# Mutating a nanobody against a Caudoviricetes membrane lipoprotein

The target is a membrane lipoprotein from unclassified Caudoviricetes.

Target sequence: MMNKLLILIAALSTPAMAEPVSCDAIGQVAESIMMARQAEQPISKVMALVDGHGMSAVKPLVIEAYKRSSYSTESYQKKAIAEFRNDIELICYEGK

Starting nanobody, numbered sequentially along the chain: EVQLVESGGGLVQAGGSLRLSCVASGIDIKDSTMAWYRQPPGNERDWVATIFFLATFYADSVKGRFTVSRDNAKNTLYLQMNSLEPEDTATYYCWDFDEEIWGQGTLVTVSS

Predicted complex (target, then binder):
């Protein structure tokens, strides 16, 4: 689990000419994926989106997000989103 | 009725900037995946940028020059276009992935 997420973050951290991918940027992607999970969007819709944008490298991140529970209350949804983003950013900082 | 209405197009010199707006009505865009496409004269419609919650994605040809964003309170999608080139001349359309609808388009002409 941790090794796959670390490999994913490294793949997402490919440098651009102007700026390298930051842990904040990776965290924002994780946040958005968990927001989709909490909105109960089908995983197939999220997977098709990442495929259509050449982001197949984030598929393990989508899988990890969808293994987590979704909630009916906004406060629990927000907590789940924040916890997932923090977990991914922690892994990112650990690999730096 | 669900509608997307683009605006902000016009004539601009190369190197200039424009901000396009896409005002949505009949839907709340807060959780929608939305995109900008463009159709150069005599060509097919090309993908430009996508916004998925907080994440944004860009075609290689516009990366670093264009920024997609949205204002949920105004139910509006934006495209900030900087360092415009003549090759950016096109009719720009917004697209909503959930409703699968297009706007009517707004024309951007970049002169050399």
């Amino acid at each position: 689990m941790m090794n796959k997420l670390l490999i994913l973050i490294a793949a997402l951290s490919t440098p651009a000419m102007a700026e390298p991918v930051s842990c904040d940027a990776i965290g924002q992607v994780a946040e958005s994926i968990m927001m989709a999970r909490q909105a109960e969007q089908p995983i197939s819709k999220v997977m098709a989106l990442v495929d259509g944008h050449g982001m197949s490298a984030v598929k393990p991140l989508v899988i990890e997000a969808y293994k987590r529970s979704s909630y009916s209350t906004e406060s629990y949804q927000k907590k789940a989103i924040a916890e997932f983003r923090n977990d991914i950013e922690l892994i990112c900082y650990e690999g730096k | 009725e669900v509608q997307l209405v683009e605006s902000g197009g016009g004539l601009v010199q190369a190197g200039g900037s424009l901000r396009l707006s896409c005002v949505a009505s009949g839907i709340d865009i807060k959780d929608s995946t939305m995109a900008w496409y463009r159709q150069p004269p005599g060509n097919e419609r090309d993908w430009v940028a996508t916004i998925f919650f907080l994440a944004t994605f860009y075609a290689d040809s516009v990366k670093g020059r264009f920024t997609v964003s949205r204002d949920n309170a105004k139910n509006t999608l934006y495209l900030q276009m900087n360092s415009l080139e003549p090759e950016d001349t096109a009719t720009y359309y917004c697209w909503d992935f959930d409703e699968e609808i297009w706007g009517q388009g707004t024309l951007v002409t970049v002169s050399s």

All structures and outcomes here are computed predictions, so experiments might show different effects on binding.

## Phe52His

What happens when histidine replaces Phe52 in the binder's CDR2?

Result: Phe52His ranks far lower than the parent, which is the starting design. The phenylalanine rests against target Ser32, Ile33, Ala36 and Leu49, and its backbone hydrogen-bonds to Ser32. The variant cannot be placed reliably on the target, suggesting that this mostly hydrophobic patch disfavors a smaller, polar ring.

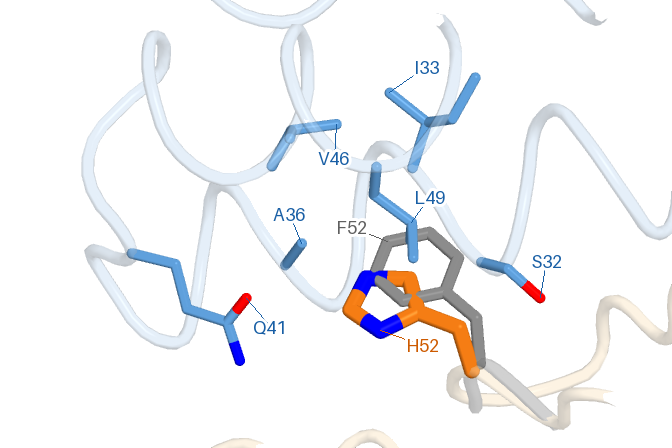
Phe52His is laid onto the parent's pose, with the old side chain gray, the new one orange and target residues, including Ile33, Ala36 and Leu49, blue. These views use one predicted model apiece and draw its polar contacts as dashes; the description keeps to bonds found in a majority of the models.

## Phe53His

How does the same substitution fare at neighboring binder Phe53?

Result: Phe53His also scores far below the parent. Phe53 lies against target Ser32, Met35, Ala36 and Gln41, whereas histidine yields no dependable binding mode. It may offer too little nonpolar surface to the methionine and alanine.

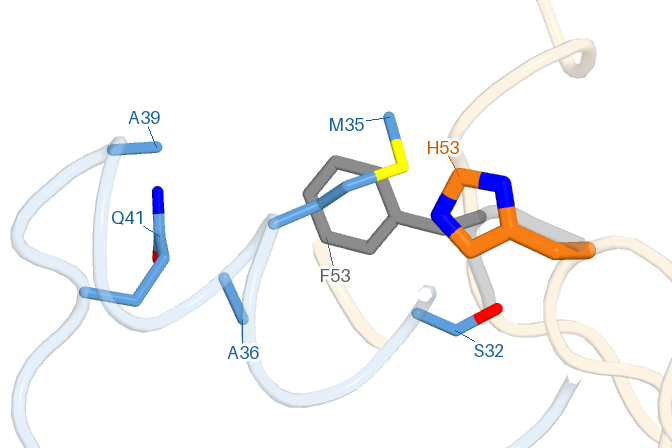
Phe53His is shown with target Ser32, Met35, Ala36 and Gln41.

## Leu54Val

What does shortening CDR2 Leu54 to valine do?

Result: Leu54Val ranks higher and becomes the parent. Valine gives up leucine's contact with target Met35 but keeps those with Gln28 and Glu31, along with the backbone hydrogen bond to Ser32. Binder Ala55 now reaches target Val29, so the shorter side chain may let the loop settle against the helix.

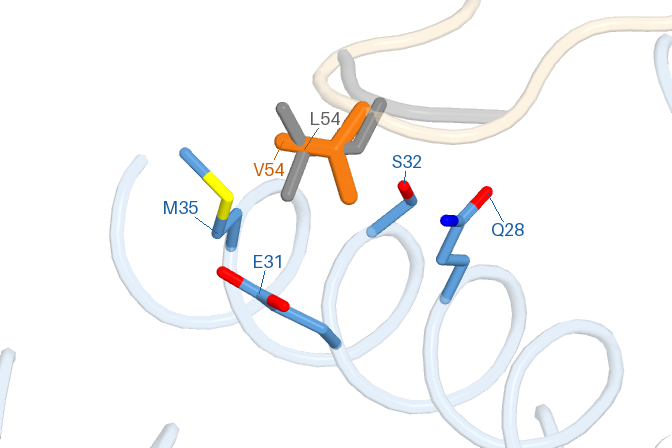
Leu54Val appears beside target Gln28, Glu31, Ser32 and Met35.

## Ala55Leu

What if CDR2 Ala55 grows into a leucine?

Result: Ala55Leu scores below the parent. Leucine retains the contact with target Val29 and the backbone hydrogen bond to Ser32, and adds packing against Gln28 and Ser32. Touching more of the target brings no reward, and the contacts do not explain the drop.

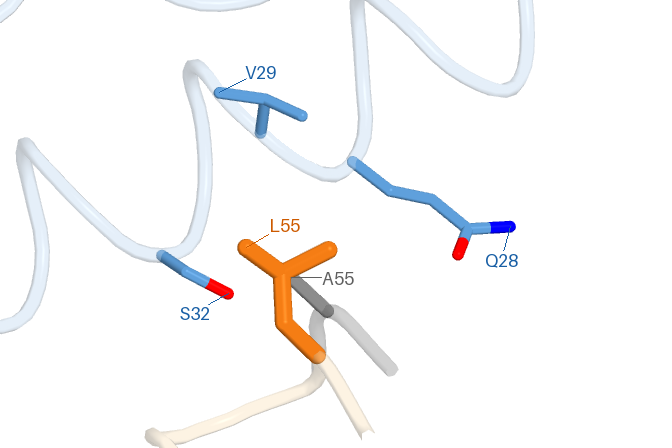
Ala55Leu is drawn with target Gln28, Val29 and Ser32.

## Phe53Ile

How does isoleucine compare with binder Phe53?

Result: Phe53Ile ranks far lower. With the ring over target Met35 and Ala36 gone, no convincing complex emerges. Isoleucine is hydrophobic too, so this site probably depends on a broad, flat side chain.

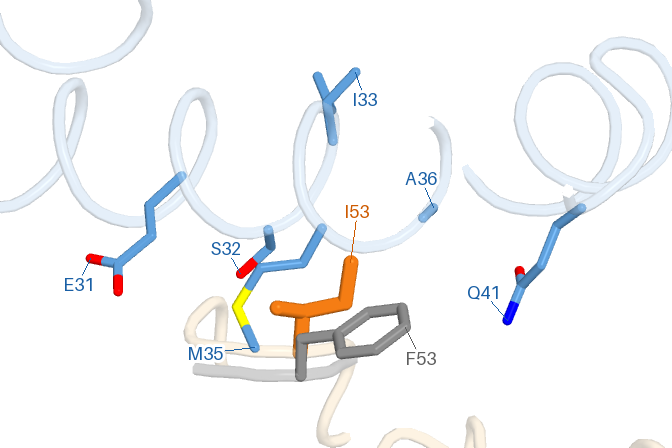
Phe53Ile is overlaid on the parent's pose near target Ser32, Met35 and Ala36.

## Asp31Glu and Thr50Tyr

What follows from lengthening Asp31 in CDR1 and enlarging Thr50 in CDR2?

Result: Asp31Glu with Thr50Tyr scores far below the parent. In the parent, Asp31 makes a backbone hydrogen bond to target Gln41, while Thr50 touches and hydrogen-bonds to target His53. The variant's placement is uncertain. Tyrosine may crowd the histidine, but either mutation could be responsible.

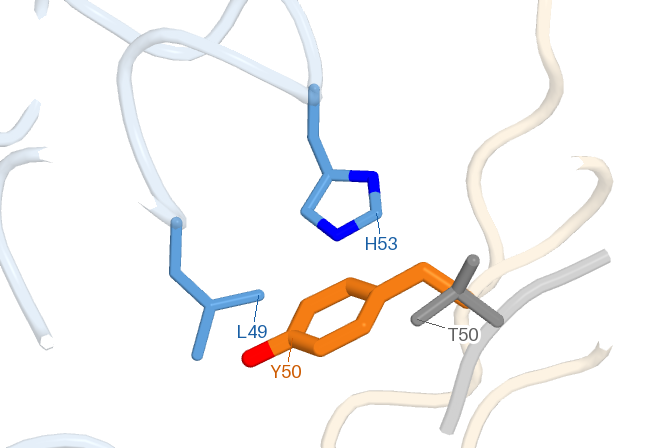
Thr50Tyr is shown beside target Leu49 and His53.

## Phe52Tyr

What does adding a hydroxyl to binder Phe52 change?

Result: Phe52Tyr ranks far lower. The parent's ring sits among target Ser32, Ile33, Ala36, Val46 and Leu49, and the variant finds no reliable fit. The hydroxyl plausibly lacks room or a hydrogen-bond partner there.

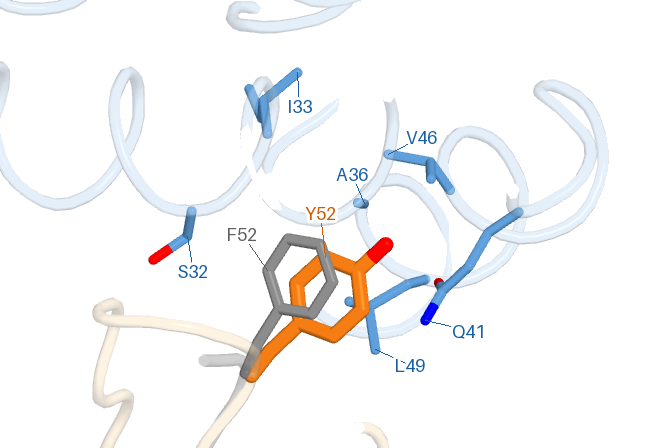
Phe52Tyr is laid onto the parent's pose among target Ile33, Ala36, Val46 and Leu49.

## Thr33Glu

How does a negative charge fare in place of CDR1 Thr33?

Result: Thr33Glu scores far below the parent. Glutamate touches target Leu49 as threonine does, but binder Phe52 loses target Ile33 and binder Ala55 loses target Val29. A carboxylate beside leucine is probably costly to strip of water and may shift CDR2.

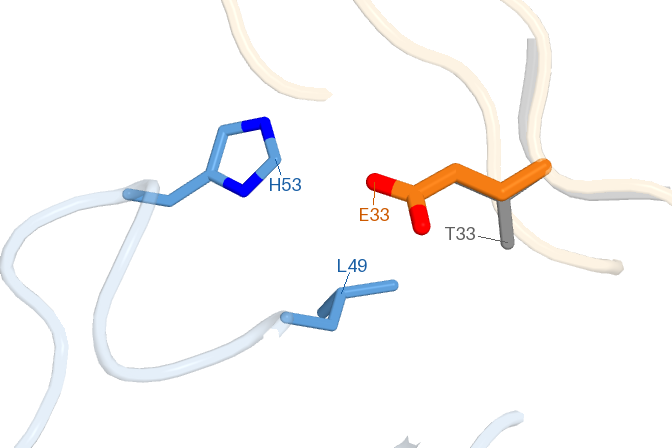
Thr33Glu appears with target Leu49 and His53.

## Phe52Thr

What happens with threonine at binder position 52?

Result: Phe52Thr ranks far lower. No trustworthy pose is predicted, and threonine seems too short and polar to cover target Ile33, Ala36, Val46 and Leu49. Together with histidine and tyrosine, it points to a need for a large, wholly nonpolar side chain.

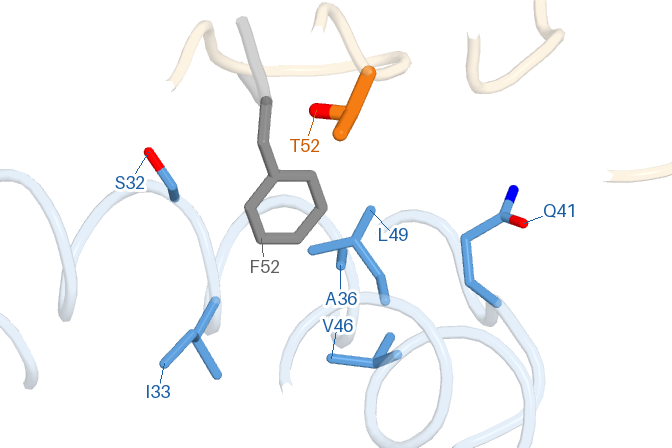
Phe52Thr is drawn among target Ile33, Ala36, Val46 and Leu49.

## Phe53Tyr

What does a hydroxyl do on binder Phe53?

Result: Phe53Tyr scores above the parent and is carried forward with Leu54Val. The ring still covers target Ser32, Met35 and Ala36, while the contact with Gln41 becomes a hydrogen bond. Unlike histidine or isoleucine, tyrosine preserves the six-membered ring, and its polar tip likely suits the glutamine's amide.

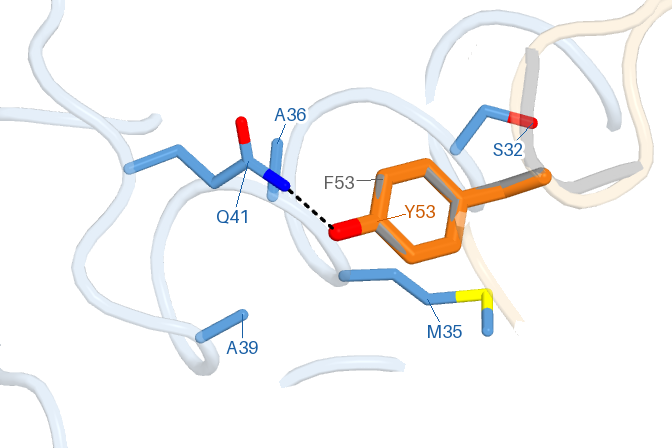
Phe53Tyr is shown with target Ser32, Met35, Ala36 and Gln41.

## Ala55Leu revisited

How does leucine at binder position 55 fare in the current parent?

Result: Ala55Leu again ranks lower. As before, it adds packing against target Gln28 and Ser32. Elsewhere, binder Asp31 gains a backbone hydrogen bond to target Gln41, and binder Phe57 trades target Val29 for His53. Binder Phe52 and Phe97 lose target Ile33 and Leu49, respectively, suggesting that the extra bulk displaces useful hydrophobic contacts.

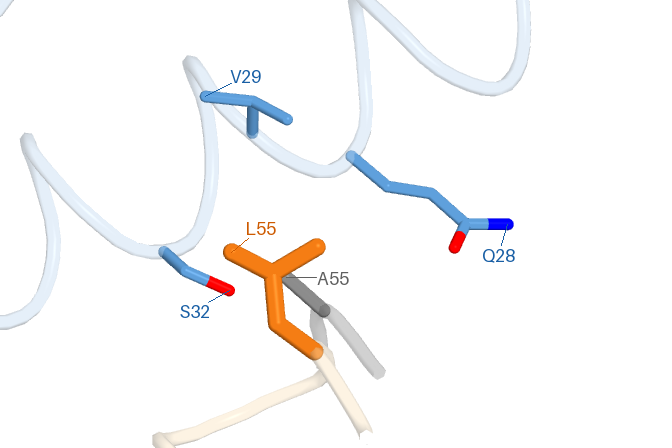
Ala55Leu appears beside target Gln28, Val29 and Ser32.

## Val54Thr

What if binder Val54 becomes threonine, similar in shape but polar?

Result: Val54Thr scores below the parent. The backbone hydrogen bond to target Ser32 remains, but packing against Gln28 and Glu31 gives way to hydrogen bonds with Glu31 and Ser32. These compete with bonds to water and may not repay the lost packing.

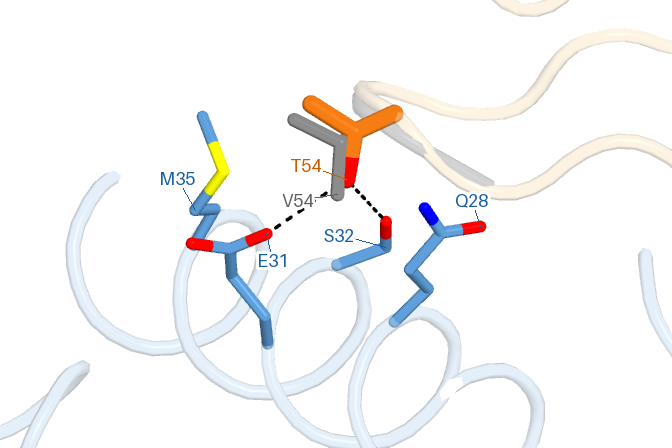
Val54Thr is drawn with target Gln28, Glu31, Ser32 and Met35.

## Thr33Ile and Tyr58Ser

What comes of pairing isoleucine at CDR1 position 33 with serine at CDR2 position 58?

Result: Thr33Ile with Tyr58Ser ranks higher, and both mutations join the parent. Binder position 33 still meets target Leu49, while position 58 has no persistent target contact before or after. Binder Asp31 now touches target Met35, and framework Tyr37 gains packing and a hydrogen bond with target His53, although binder Tyr53 loses its bond to target Gln41. Isoleucine is a plausible match for leucine, especially given the glutamate result, but neither mutation is tested alone.

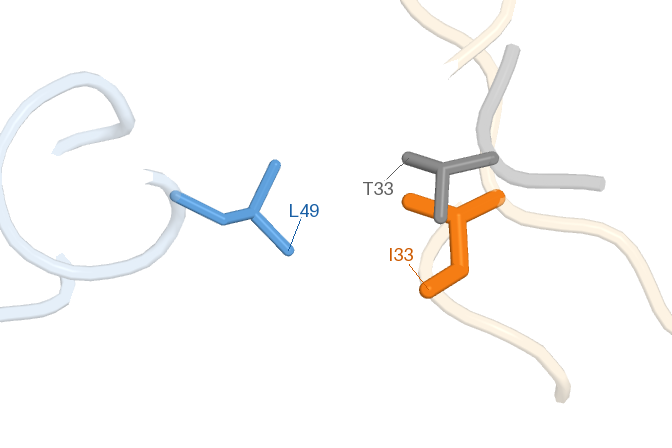
Thr33Ile is shown next to target Leu49.

## Tyr53Ala and Glu100Ala

What happens when CDR2 Tyr53 and CDR3 Glu100 both become alanine?

Result: Tyr53Ala with Glu100Ala scores far below the parent. The pair removes the ring lying on target Ser32, Met35 and Ala36 as well as a salt bridge to target Lys45, leaving no credible pose. This variant cannot separate the two losses.

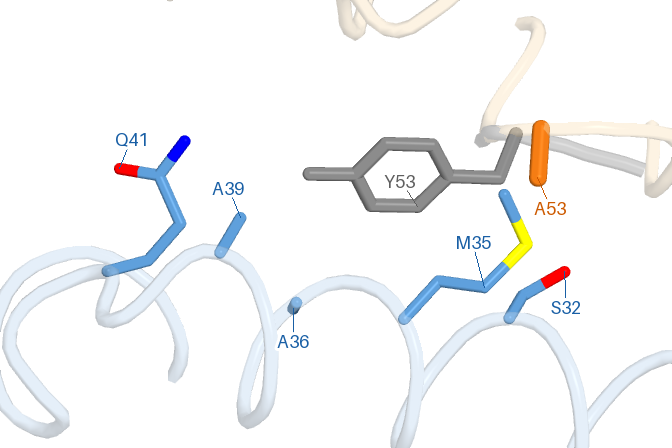
Tyr53Ala is overlaid on the parent's pose beside target Ser32, Met35 and Ala36.

## Tyr53Ala

How does alanine at binder position 53 fare with Glu100 left in place?

Result: Tyr53Ala alone ranks far lower. The binding mode is again unresolved, so removing the ring from target Met35 and Ala36 appears sufficient for the drop. The value of the Glu100 salt bridge remains open.

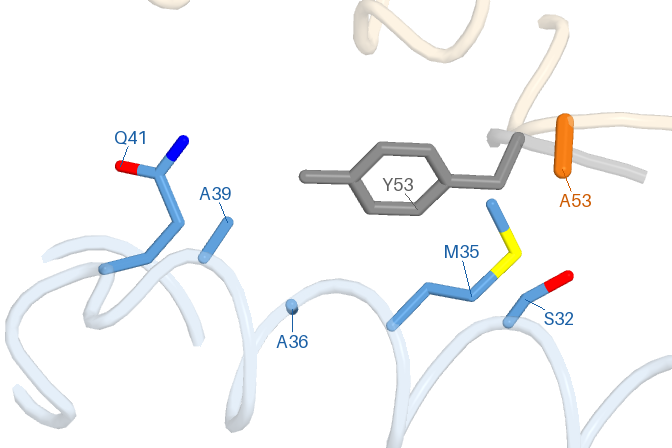
Tyr53Ala is laid onto the parent's pose near target Met35, Ala36 and Gln41.

## Tyr53Val

What about valine in place of binder Tyr53?

Result: Tyr53Val scores far below the parent. It has no well-defined placement on the target. Like isoleucine, branched valine probably cannot reproduce the ring's flat contact across target Ser32, Met35 and Ala36.

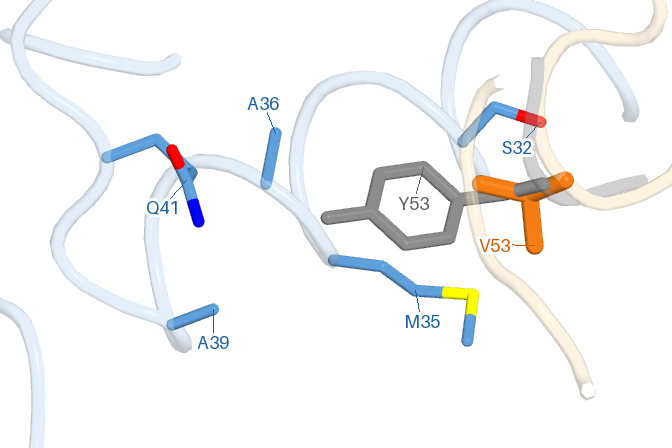
Tyr53Val appears with target Ser32, Met35, Ala36 and Gln41.

## Asp31Asn and Thr50Ser

What is the effect of neutralizing binder Asp31 while removing a methyl group from Thr50?

Result: Asp31Asn with Thr50Ser ranks far lower. Asparagine only grazes target Met35, and serine keeps the hydrogen bond to target His53 but loses the packing. In the binder's framework, Tyr37 lets go of target His53 and Trp47 of target Gly54. The methyl group may help organize this cluster, though its role cannot be separated from the change at position 31.

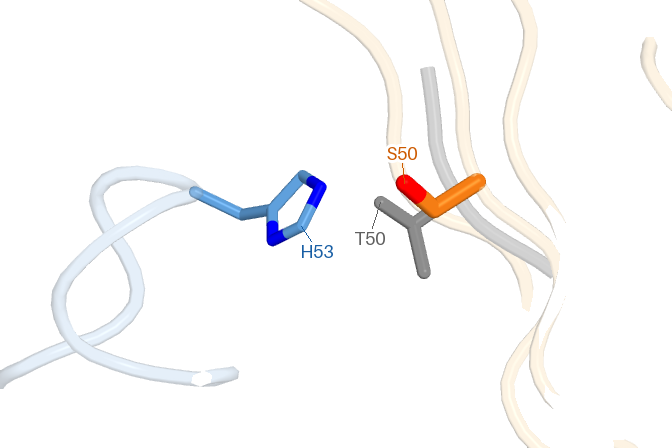
Thr50Ser is drawn beside target His53.

## Phe97Asp

How does aspartate compare with Phe97 in CDR3?

Result: Phe97Asp scores far below the parent. Phenylalanine leans on target Gln41, Lys45 and Leu49 and makes a backbone hydrogen bond to Lys45, whereas aspartate offers only a salt bridge to that lysine. Binder Asp98 also pairs with the lysine, and binder Tyr53 and Phe57 regain target Gln41 and His53, respectively. However, binder Asp31 loses target Met35, and binder Tyr37 loses target His53. The new charge pairs apparently cannot replace the lost packing.

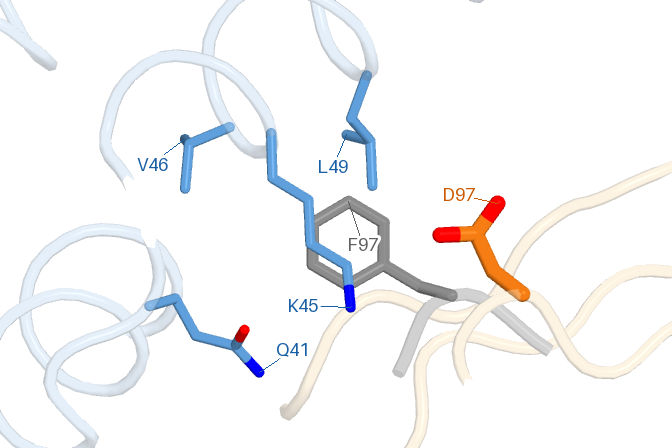
Phe97Asp is shown with target Gln41, Lys45, Val46 and Leu49.

## The final design and what the target favors

The best design carries Thr33Ile, Phe53Tyr, Leu54Val and Tyr58Ser. It ranks far higher than the starting nanobody, and its interface is predicted with confidence.

Final sequence: EVQLVESGGGLVQAGGSLRLSCVASGIDIKDSIMAWYRQPPGNERDWVATIFYVATFSADSVKGRFTVSRDNAKNTLYLQMNSLEPEDTATYYCWDFDEEIWGQGTLVTVSS

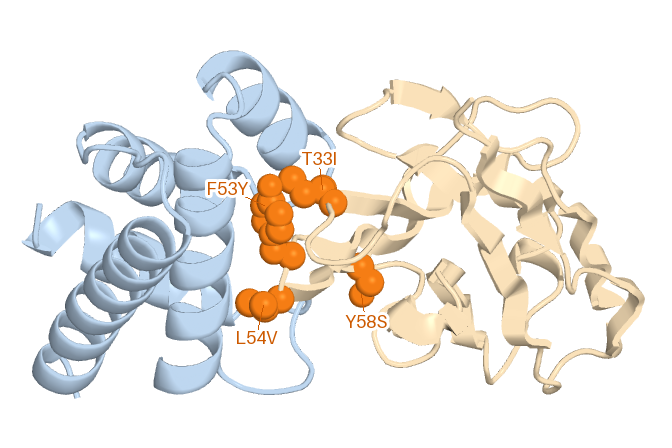
The final complex shows the target in pale blue and the binder in pale orange, with side chains that differ from the start as orange spheres.

The predictions favor an interface built on aromatic binder residues. Position 52 prefers phenylalanine against target Ile33, Ala36, Leu49 and Met55. Position 53 calls for a six-membered ring, preferably tyrosine, over target Met35 and Ala36. Binder Phe97 covers target Lys45 and Leu49.

Beside these rings, compact nonpolar residues do best: binder Val54 and Ala55 sit against the helix and make backbone hydrogen bonds to target Ser32. Binder Tyr37, Trp47, Thr50 and Trp95 surround target His53, and binder Ile33 meets target Leu49, though the preferences for Thr50 and Ile33 rest on paired mutations.

The predictions disfavor added polarity at binder positions 52 and 54, histidine or aliphatic residues at 53, leucine's bulk at 55, and negative charge at 33 or 97. On this surface, a new hydrogen bond or salt bridge is not expected to improve binding when it costs nonpolar packing.